# Nanobody replacements against a Streptomycetaceae IPT/TIG domain

The surface covered by this binder is a patch of β-strands and adjoining loops on an IPT/TIG domain-containing protein from Streptomycetaceae. The binder is a 121-residue nanobody (VHH), with residues numbered sequentially along each chain rather than by an antibody scheme. All structures and binding outcomes described here are computed, not measured.

Target sequence: MSLHIDSIEPPQGEEGQQWVTLRGELDQVTTVCWGDAELSAKDWYEETYPDGHTELDVTVPAGRGTVHVVAFGGGEKSNDVEFTYV

Starting binder sequence: QWQLVESGGGLVQAGGSLRLSCTASGRGADLGFMGWYRQTAGNEREWVAFIGKSGNTHYADSVKGRFTISRDNAKNTVYLQMNSLKPEDTAVYYCARDDFPSSDSDDYLYWGQGTPVTVSS

Folding the sequences together gives this model.
């Protein structure tokens, strides 16, 4: 029912890497905060699968260390997941 | 050296309005992504509103249309204008910096002390 990130895969990578996938209840998402970067729908590819889950395929923004990734949309804020820059 | 201070809470009748303020202070204080949260006794803090660096906003469904988050970067201050208040809005309100810094940061979420709001019926 609520906005939820089930997984981020892979959970580590480099700036500019294509791509990292957020999977979960994400069909209402309009903003992804990735560390201190603010991403919008133009920054990802989106697919919704027959099992009801949505994937957002994101190119990794600039950053370093381990950051939190959080989604907003539909009047909801998701849980957070971690991504680590290598 | 950097801290958040909330103010503006108080007792108000249902249907009334309050404006909460949250000021970042300390040397070099800048706002990042900012949020308002609220908490009742015995419960986890509940997200209320978010404002991004670009001014993009998100609201919890329970407050949408009644609350407005805004920012004044020159004053390092975020506001929550609360209109049409209901008894169920009674809580301690917290502002927080919602930036998600690197793993060696001590402020994943940086909380103020909170400002209590009581809405009487």
């Amino acid at each position: 029912m609520s906005l939820h990130i089930d997984s981020i895969e892979p959970p580590q990578g480099e700036e500019g890497q294509q791509w990292v996938t957020l999977r979960g209840e994400l069909d209402q998402v309009t903003t992804v905060c990735w560390g201190d970067a603010e991403l919008s729908a133009k920054d990802w590819y989106e697919e919704t699968y027959p099992d009801g889950h949505t994937e957002l395929d994101v190119t990794v923004p600039a950053g370093r260390g381990t950051v939190h990734v959080v989604a907003f949309g539909g009047g909801e804020k998701s849980n957070d997941v971690e991504f680590t820059y290598v | 050296q950097w801290q958040l201070v909330e103010s503006g809470g108080g007792l108000v009748q249902a249907g009334g309005s309050l404006r909460l303020s949250c000021t970042a202070s300390g040397r070099g204080a800048d706002l990042g992504f900012m949020g308002w949260y609220r908490q009742t006794a015995g419960n986890e803090r509940e997200w209320v509103a978010f404002i991004g660096k670009s001014g993009n906003t998100h609201y919890a469904d329970s407050v949408k249309g009644r609350f407005t988050i805004s920012r004044d970067n020159a004053k390092n201050t975020v506001y929550l204008q609360m209109n049409s208040l209901k008894p169920e809005d009674t809580a301690v309100y917290y502002c927080a910096r919602d930036d998600f810094p690197s793993s060696d940061s001590d402020d994943y979420l940086y909380w103020g002390q909170g400002t209590p709001v009581t809405v009487s019926s």

Each trial makes one or two replacements in the template, meaning the best design so far, and is compared with it.

## CDR1 and CDR2 over the target strands

Trial 1 makes F33Y/H58F. Binder Phe33 in CDR1 rests against target Cys33, Asp36, Ala37 and Glu38, while binder His58 in CDR2 hydrogen-bonds to target Thr31 and touches target Phe72. Introducing the pair lowers predicted affinity, and the template stands. The variant cannot be placed reliably on the target, so its contacts offer no explanation.

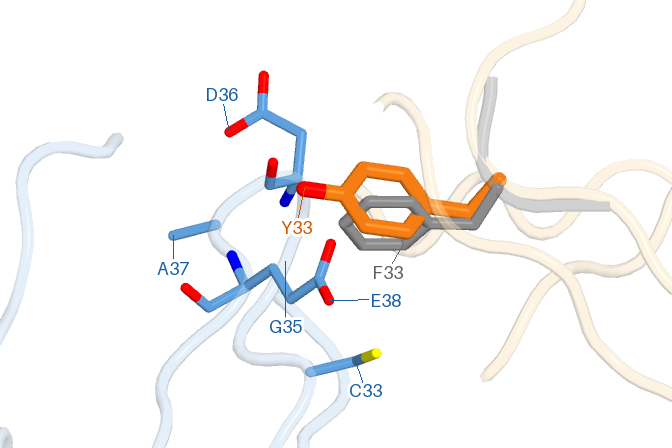
F33Y, with the variant laid onto the template's pose, near target Cys33, Asp36 and Glu38 (old side chain gray, new orange, target residues blue). Dashes in these pictures mark polar contacts in a single prediction; the description keeps to bonds found in a majority of the models.

Trial 2 makes F50S/S103A. Binder Phe50 lies against target Cys33 and Phe72, and binder Ser103 shares a backbone hydrogen bond with target Thr66. The change is predicted to hurt binding. The pose shifts, with binder Ser50 reaching only target Phe72 and binder Ala103 making no lasting contact. Lost nonpolar cover is a plausible cause, although neither replacement is isolated.

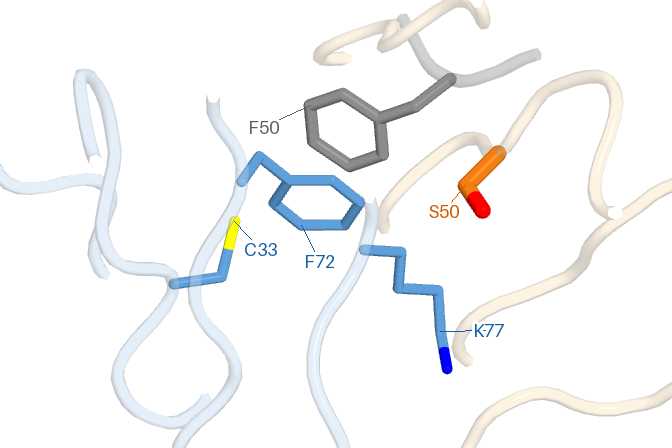
F50S beside target Cys33, Phe72 and Lys77.

## The CDR3 loop

Trial 3 makes S102L/Y108D. Binder Ser102 touches target Arg64, and binder Tyr108 touches target His68. The variant's predicted binding is probably indistinguishable from that of the template, which is retained. Neither new residue holds a contact, but the pose shifts and binder Phe33 reaches target His68 and Val70, perhaps compensating.

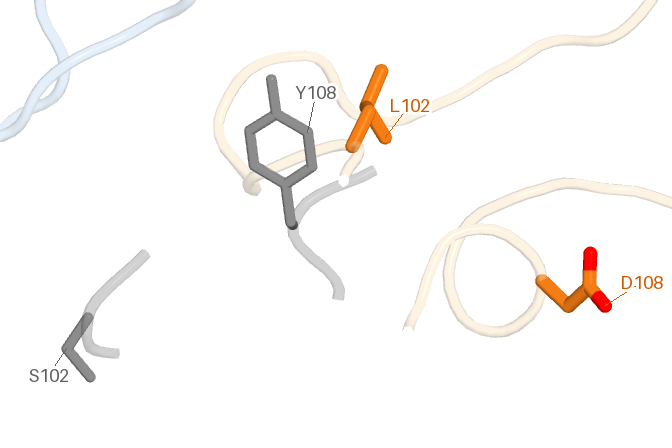
S102L/Y108D, with the old binder laid onto the new pose and no target residue near enough to draw.

Trial 4 makes P101S, where binder Pro101 only grazes target Thr66 and Val67. The result is predicted to be a far better binder and becomes the template. Binder Ser101 hydrogen-bonds to target Asp36, which also gains a salt bridge from binder Lys53. Proline restricts the backbone and lacks an amide hydrogen, so its removal may let CDR3 settle against the target, quite apart from anything the hydroxyl adds.

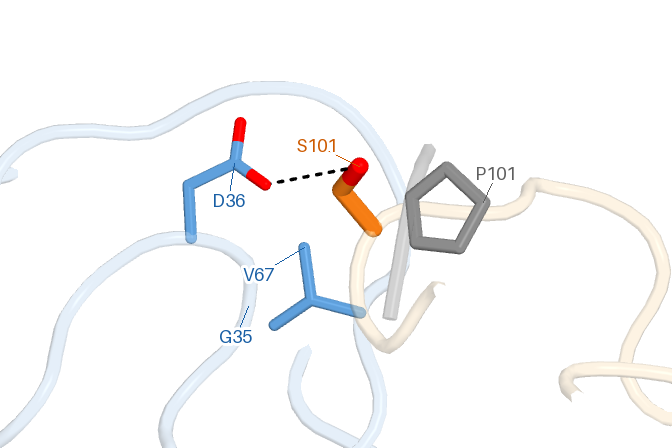
P101S beside target Gly35, Asp36 and Val67.

## Around target Cys33, Asp36 and Glu38

Trial 5 makes F33I/F50V. Both binder phenylalanines touch target Cys33, the first also meeting target Asp36 and Glu38 and the second target Phe72. Versus the template, the variant is predicted to bind far worse. Binder Ile33 keeps only target Cys33, and binder Val50 only target Phe72. These smaller, branched side chains probably leave the center underfilled, though their separate effects are unknown.

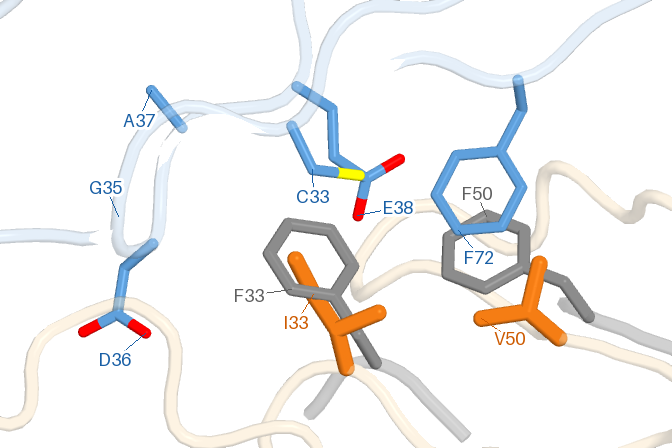
F33I/F50V beside target Cys33, Asp36, Glu38 and Phe72.

Trial 6 examines F33Y/K53S. Binder Phe33 contacts target Cys33, Asp36 and Glu38, while binder Lys53 forms a salt bridge with target Asp36 and hydrogen-bonds to both acidic residues. Modelled binding is greatly diminished. Binder Tyr33 adds hydrogen bonds to the target backbone at Gly35 and Asp36, but binder Ser53 keeps only a backbone bond to target Glu38, and binder Ser101 releases target Asp36. Removing a positive charge beside this acidic patch may contribute.

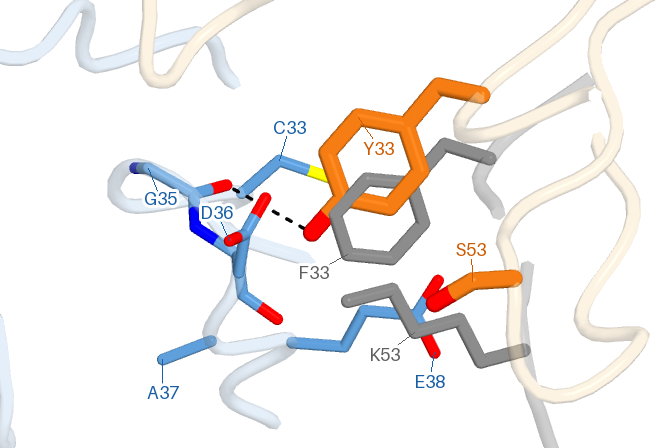
F33Y/K53S beside target Cys33, Gly35, Asp36 and Glu38.

Trial 7 makes G52A/Y59N. Binder Gly52 lightly brushes target Glu38, as binder Tyr59 does target Gly75 and Glu76. Introducing the pair raises predicted affinity, and both are carried forward. Binder Ala52 now rests on target Glu38, which regains a hydrogen bond from binder Asn56, while binder Asn59 remains peripheral. The added methyl may fill a gap or steady CDR2, but either replacement could be responsible.

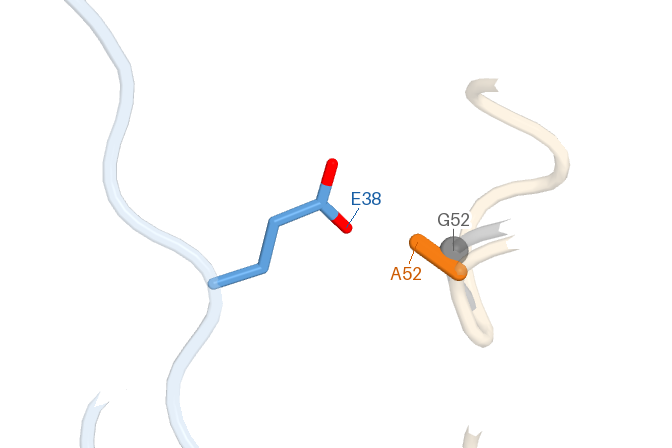
G52A beside target Glu38.

## CDR3 and the charged flanks

Trial 8 makes N56T/D98Y. Binder Asn56 hydrogen-bonds to target Thr31 and Glu38, and binder Asp98 forms a salt bridge with target Lys77. The change is predicted to help binding and enters the template. Binder Thr56 keeps the bond to target Glu38, and binder Tyr98 lies against target Lys77, which loses its bond to binder Tyr37. An aromatic ring along the lysine may cost less desolvation than a charge pair, though the gain belongs to the replacements jointly.

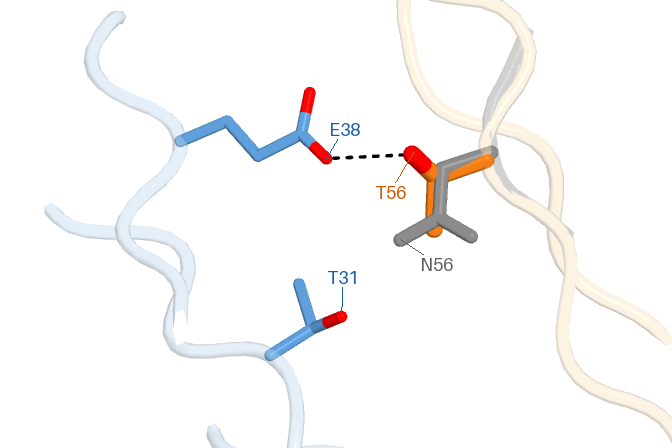
N56T beside target Thr31 and Glu38.

Trial 9 makes S101K/Y108H. Binder Ser101 hydrogen-bonds to target Asp36, while binder Tyr108 touches target His68 and Asp80 and bonds to target Lys77. Predicted binding is probably looser than the template's. Binder Lys101 forms a salt bridge with target Asp36, and binder His108 bonds to target Asp80 instead of Lys77. The new polar contacts may not repay the lysine's bulk or the loss of tyrosine.

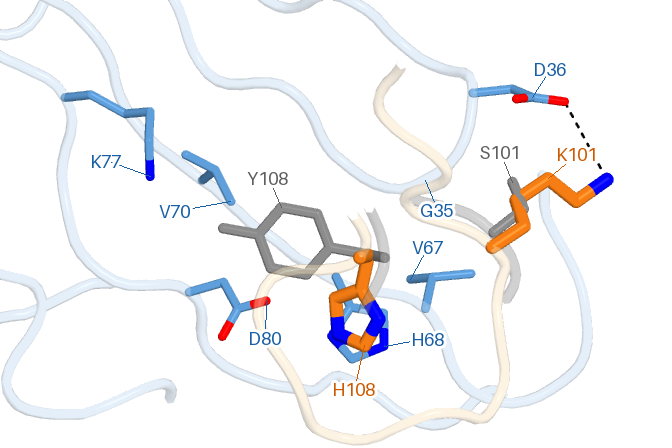
S101K/Y108H beside target Asp36, His68, Lys77 and Asp80.

Trial 10 makes S102M, where binder Ser102 skims target Thr66 and His68. The variant is expected to be on par with the template and is not kept. Binder Met102 is just as marginal in its contacts, suggesting that the longer side chain finds little to bury.

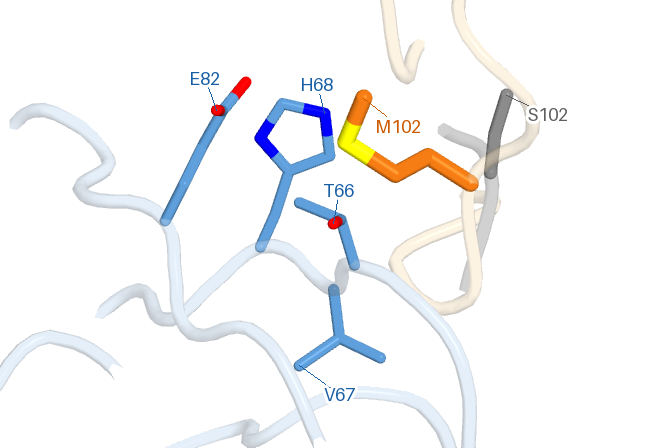
S102M beside target Thr66, Val67, His68 and Glu82.

## The central patch and the target Gly35–Asp36 turn

Trial 11 makes F50H/S54K. Binder Phe50 covers target Cys33 and Phe72, and binder Ser54 hydrogen-bonds to target Glu38. Versus the template, computed binding is far worse. Binder His50 loses target Cys33, and binder Lys54 hardly reaches target Glu38 despite its complementary charge. Both losses may matter, and the first recurs in the serine and valine variants at binder position 50.

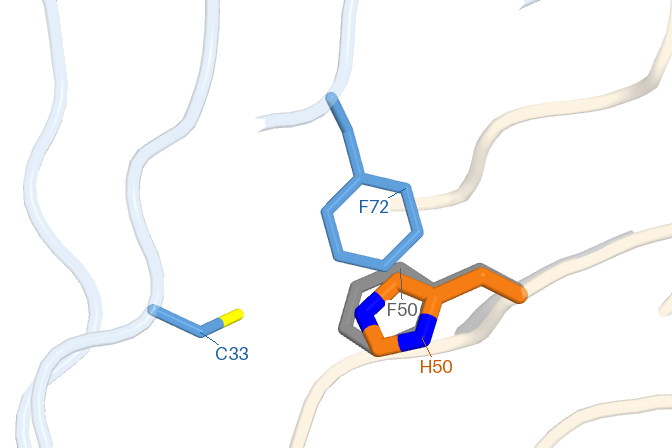
F50H beside target Cys33 and Phe72.

Trial 12 examines F33H, replacing the binder ring that meets target Cys33, Asp36 and Glu38. Predicted binding is essentially unaffected, and the template stays. Binder His33 only brushes target Cys33 and Asp36, and binder Lys53 loses its salt bridge. Neither close packing here nor that particular bridge appears essential.

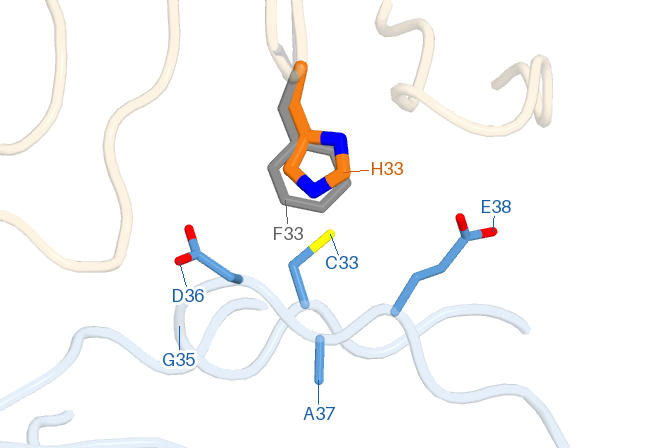
F33H beside target Cys33, Asp36 and Glu38.

Trial 13 makes F100Q. Binder Phe100 sits against target Cys33, Gly35, His68 and Val70, and shares a backbone hydrogen bond with that histidine. Introducing glutamine lowers predicted affinity. Binder Gln100 contacts only target Gly35 and Asp36, and binder Ser101 loses its bonds to the aspartate. A polar amide is probably a poor match for the nonpolar surface of target Cys33 and Val70.

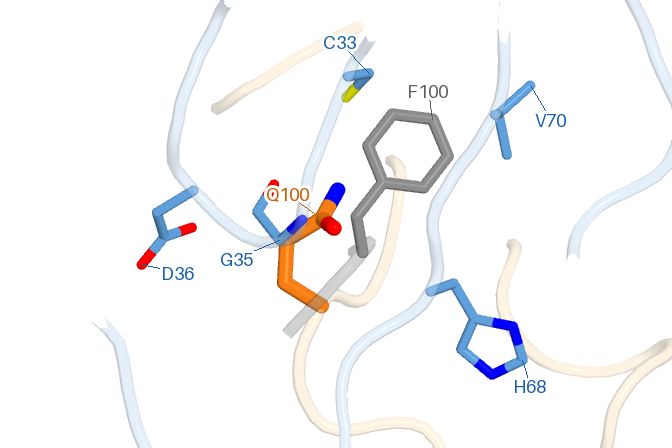
F100Q beside target Cys33, Gly35, Asp36, His68 and Val70.

Trial 14 makes F33Y/F100L, altering two binder rings that meet at target Cys33. The change is neutral for predicted binding and is not adopted. Binder Tyr33 hydrogen-bonds to the target backbone at Asp36 and Glu38. Binder Leu100 loses target Val70 but preserves the other contacts, including the backbone bond to target His68. Leucine may supply enough hydrophobic bulk, although compensation by the tyrosine is possible.

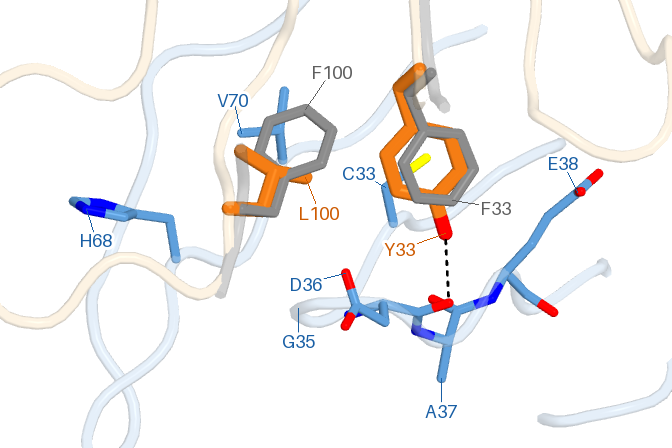
F33Y/F100L beside target Cys33, Asp36, Glu38, His68 and Val70.

Trial 15 makes S101A, where binder Ser101 bonds to the side chain and backbone of target Asp36. Modelled binding is probably indistinguishable from the template's, and serine stays. Binder Ala101 gives up those bonds and rests on target Gly35. The large gain from P101S therefore probably owes more to removing proline than to adding a hydroxyl.

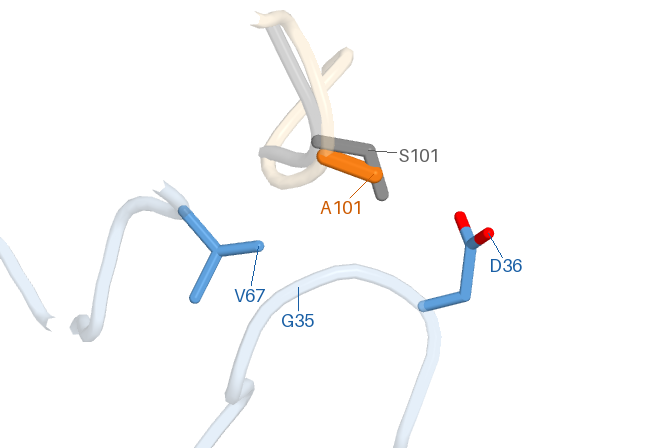
S101A beside target Gly35, Asp36 and Val67.

Trial 16 makes F100H/Y108T. Binder Phe100 spans target Cys33, Gly35, His68 and Val70, and binder Tyr108 meets target His68, Lys77 and Asp80. The variant is expected to be a far poorer binder. Binder His100 bonds to the target backbone at Gly35 and His68 but leaves target Cys33 and Val70, while binder Thr108 bonds to target Asp80 rather than Lys77. As with glutamine, lost hydrophobic contact is a likely cause, possibly compounded by the missing tyrosine.

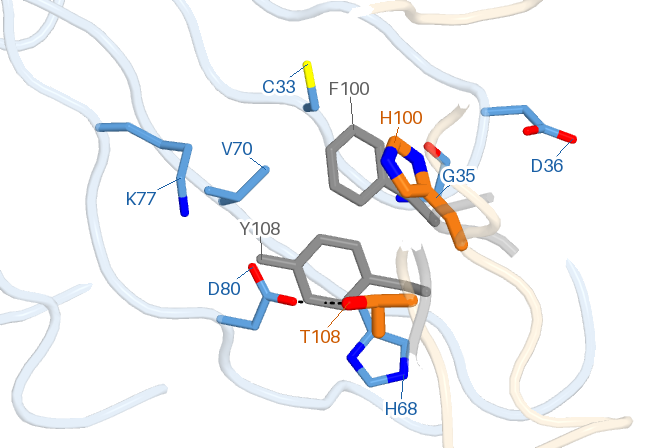
F100H/Y108T beside target Cys33, Gly35, His68, Val70, Lys77 and Asp80.

## CDR2 at target Thr31 and Glu38

Trial 17 makes T56A, where binder Thr56 hydrogen-bonds to target Glu38. Versus the template, the variant is predicted to bind about equally well, and threonine is retained. Binder Ala56 scarcely contacts the target, but binder Ala52 and Lys53 engage target Glu38, which may offset the lost bond.

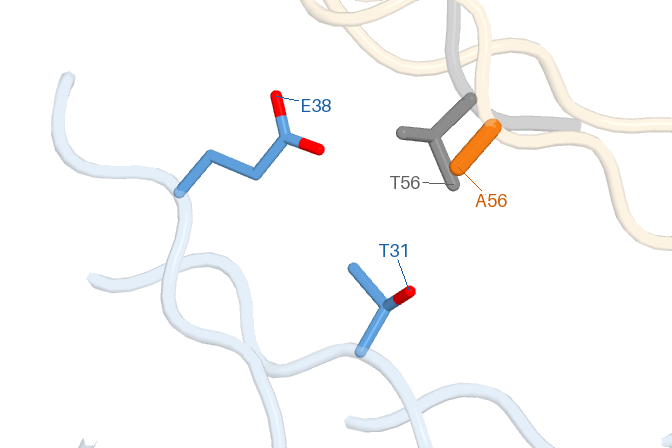
T56A beside target Thr31 and Glu38.

Trial 18 examines S54H/H58F. Binder Ser54 bonds to target Glu38, while binder His58 bonds to target Thr31 and lies against target Phe72. Predicted binding is sharply diminished. Binder His54 only grazes the glutamate, and binder Phe58 touches target Thr31, Phe72 and Gly73 without a hydrogen bond. Added bulk apparently cannot stand in for these polar contacts.

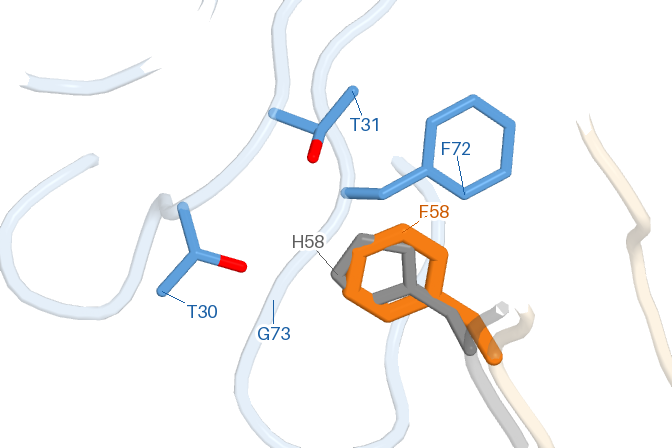
H58F beside target Thr30, Thr31, Phe72 and Gly73.

Trial 19 makes H58G/Y108H. Binder His58 engages target Thr31 and Phe72, and binder Tyr108 engages target His68, Lys77 and Asp80. Introducing the pair greatly lowers predicted affinity. Binder Gly58 has no persistent contact, binder His108 lacks the bond to target Lys77, and binder Thr56 releases target Glu38. Glycine may both leave a gap and loosen CDR2, though Y108H may share the cost.

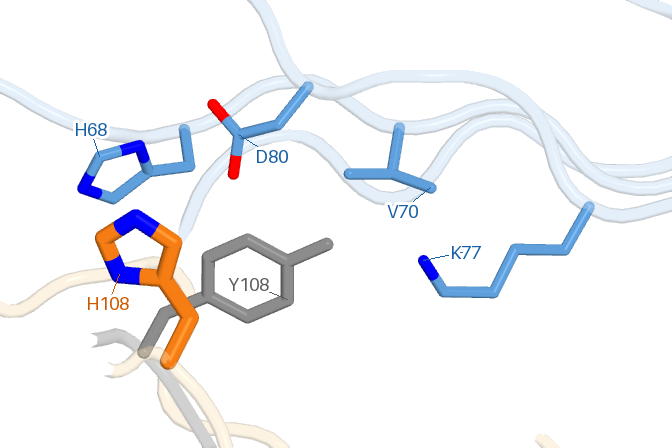
Y108H beside target His68, Val70, Lys77 and Asp80.

## The whole interface

The best design is the template from trial 8, carrying G52A/N56T/Y59N/D98Y/P101S. It is predicted to bind far better than the start, and its interface is modelled with confidence.

Final binder sequence: QWQLVESGGGLVQAGGSLRLSCTASGRGADLGFMGWYRQTAGNEREWVAFIAKSGTTHNADSVKGRFTISRDNAKNTVYLQMNSLKPEDTAVYYCARYDFSSSDSDDYLYWGQGTPVTVSS

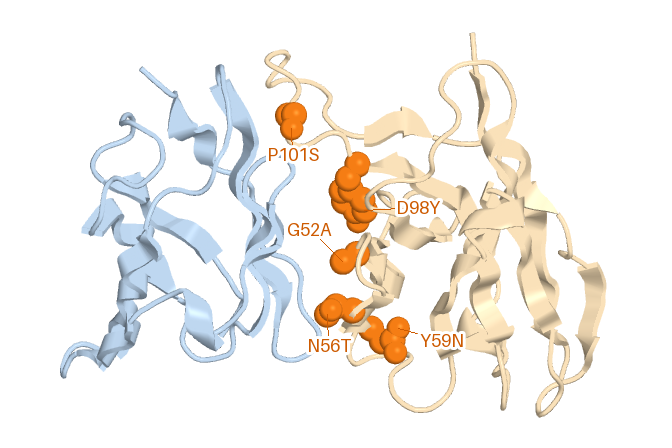
The final complex, with the target pale blue, the binder pale orange and side chains that differ from the start as orange spheres.

The predictions favor hydrophobic cover over target Cys33, Val70 and Phe72, supplied by binder Phe50 and Phe100 alongside the untested framework Trp47. Leucine appears acceptable at binder position 100, at least with F33Y, and binder position 33 tolerates histidine. Binder position 101 does best with a small residue other than proline, such as serine or alanine.

Around this center, the favored designs keep binder Lys53 near target Asp36, binder Ser54 at target Glu38, binder His58 at target Thr31, and binder Tyr98 and Tyr108 at target Lys77. These preferences, like those for binder Ala52 and Asn59, rest on paired replacements. Binder positions 56 and 102 appear permissive. The predictions argue against polar side chains at binder positions 50 and 100, shrinking binder Phe33 and Phe50 together, and trading the hydrogen bonds of binder Ser54 and His58 for bulk or charge.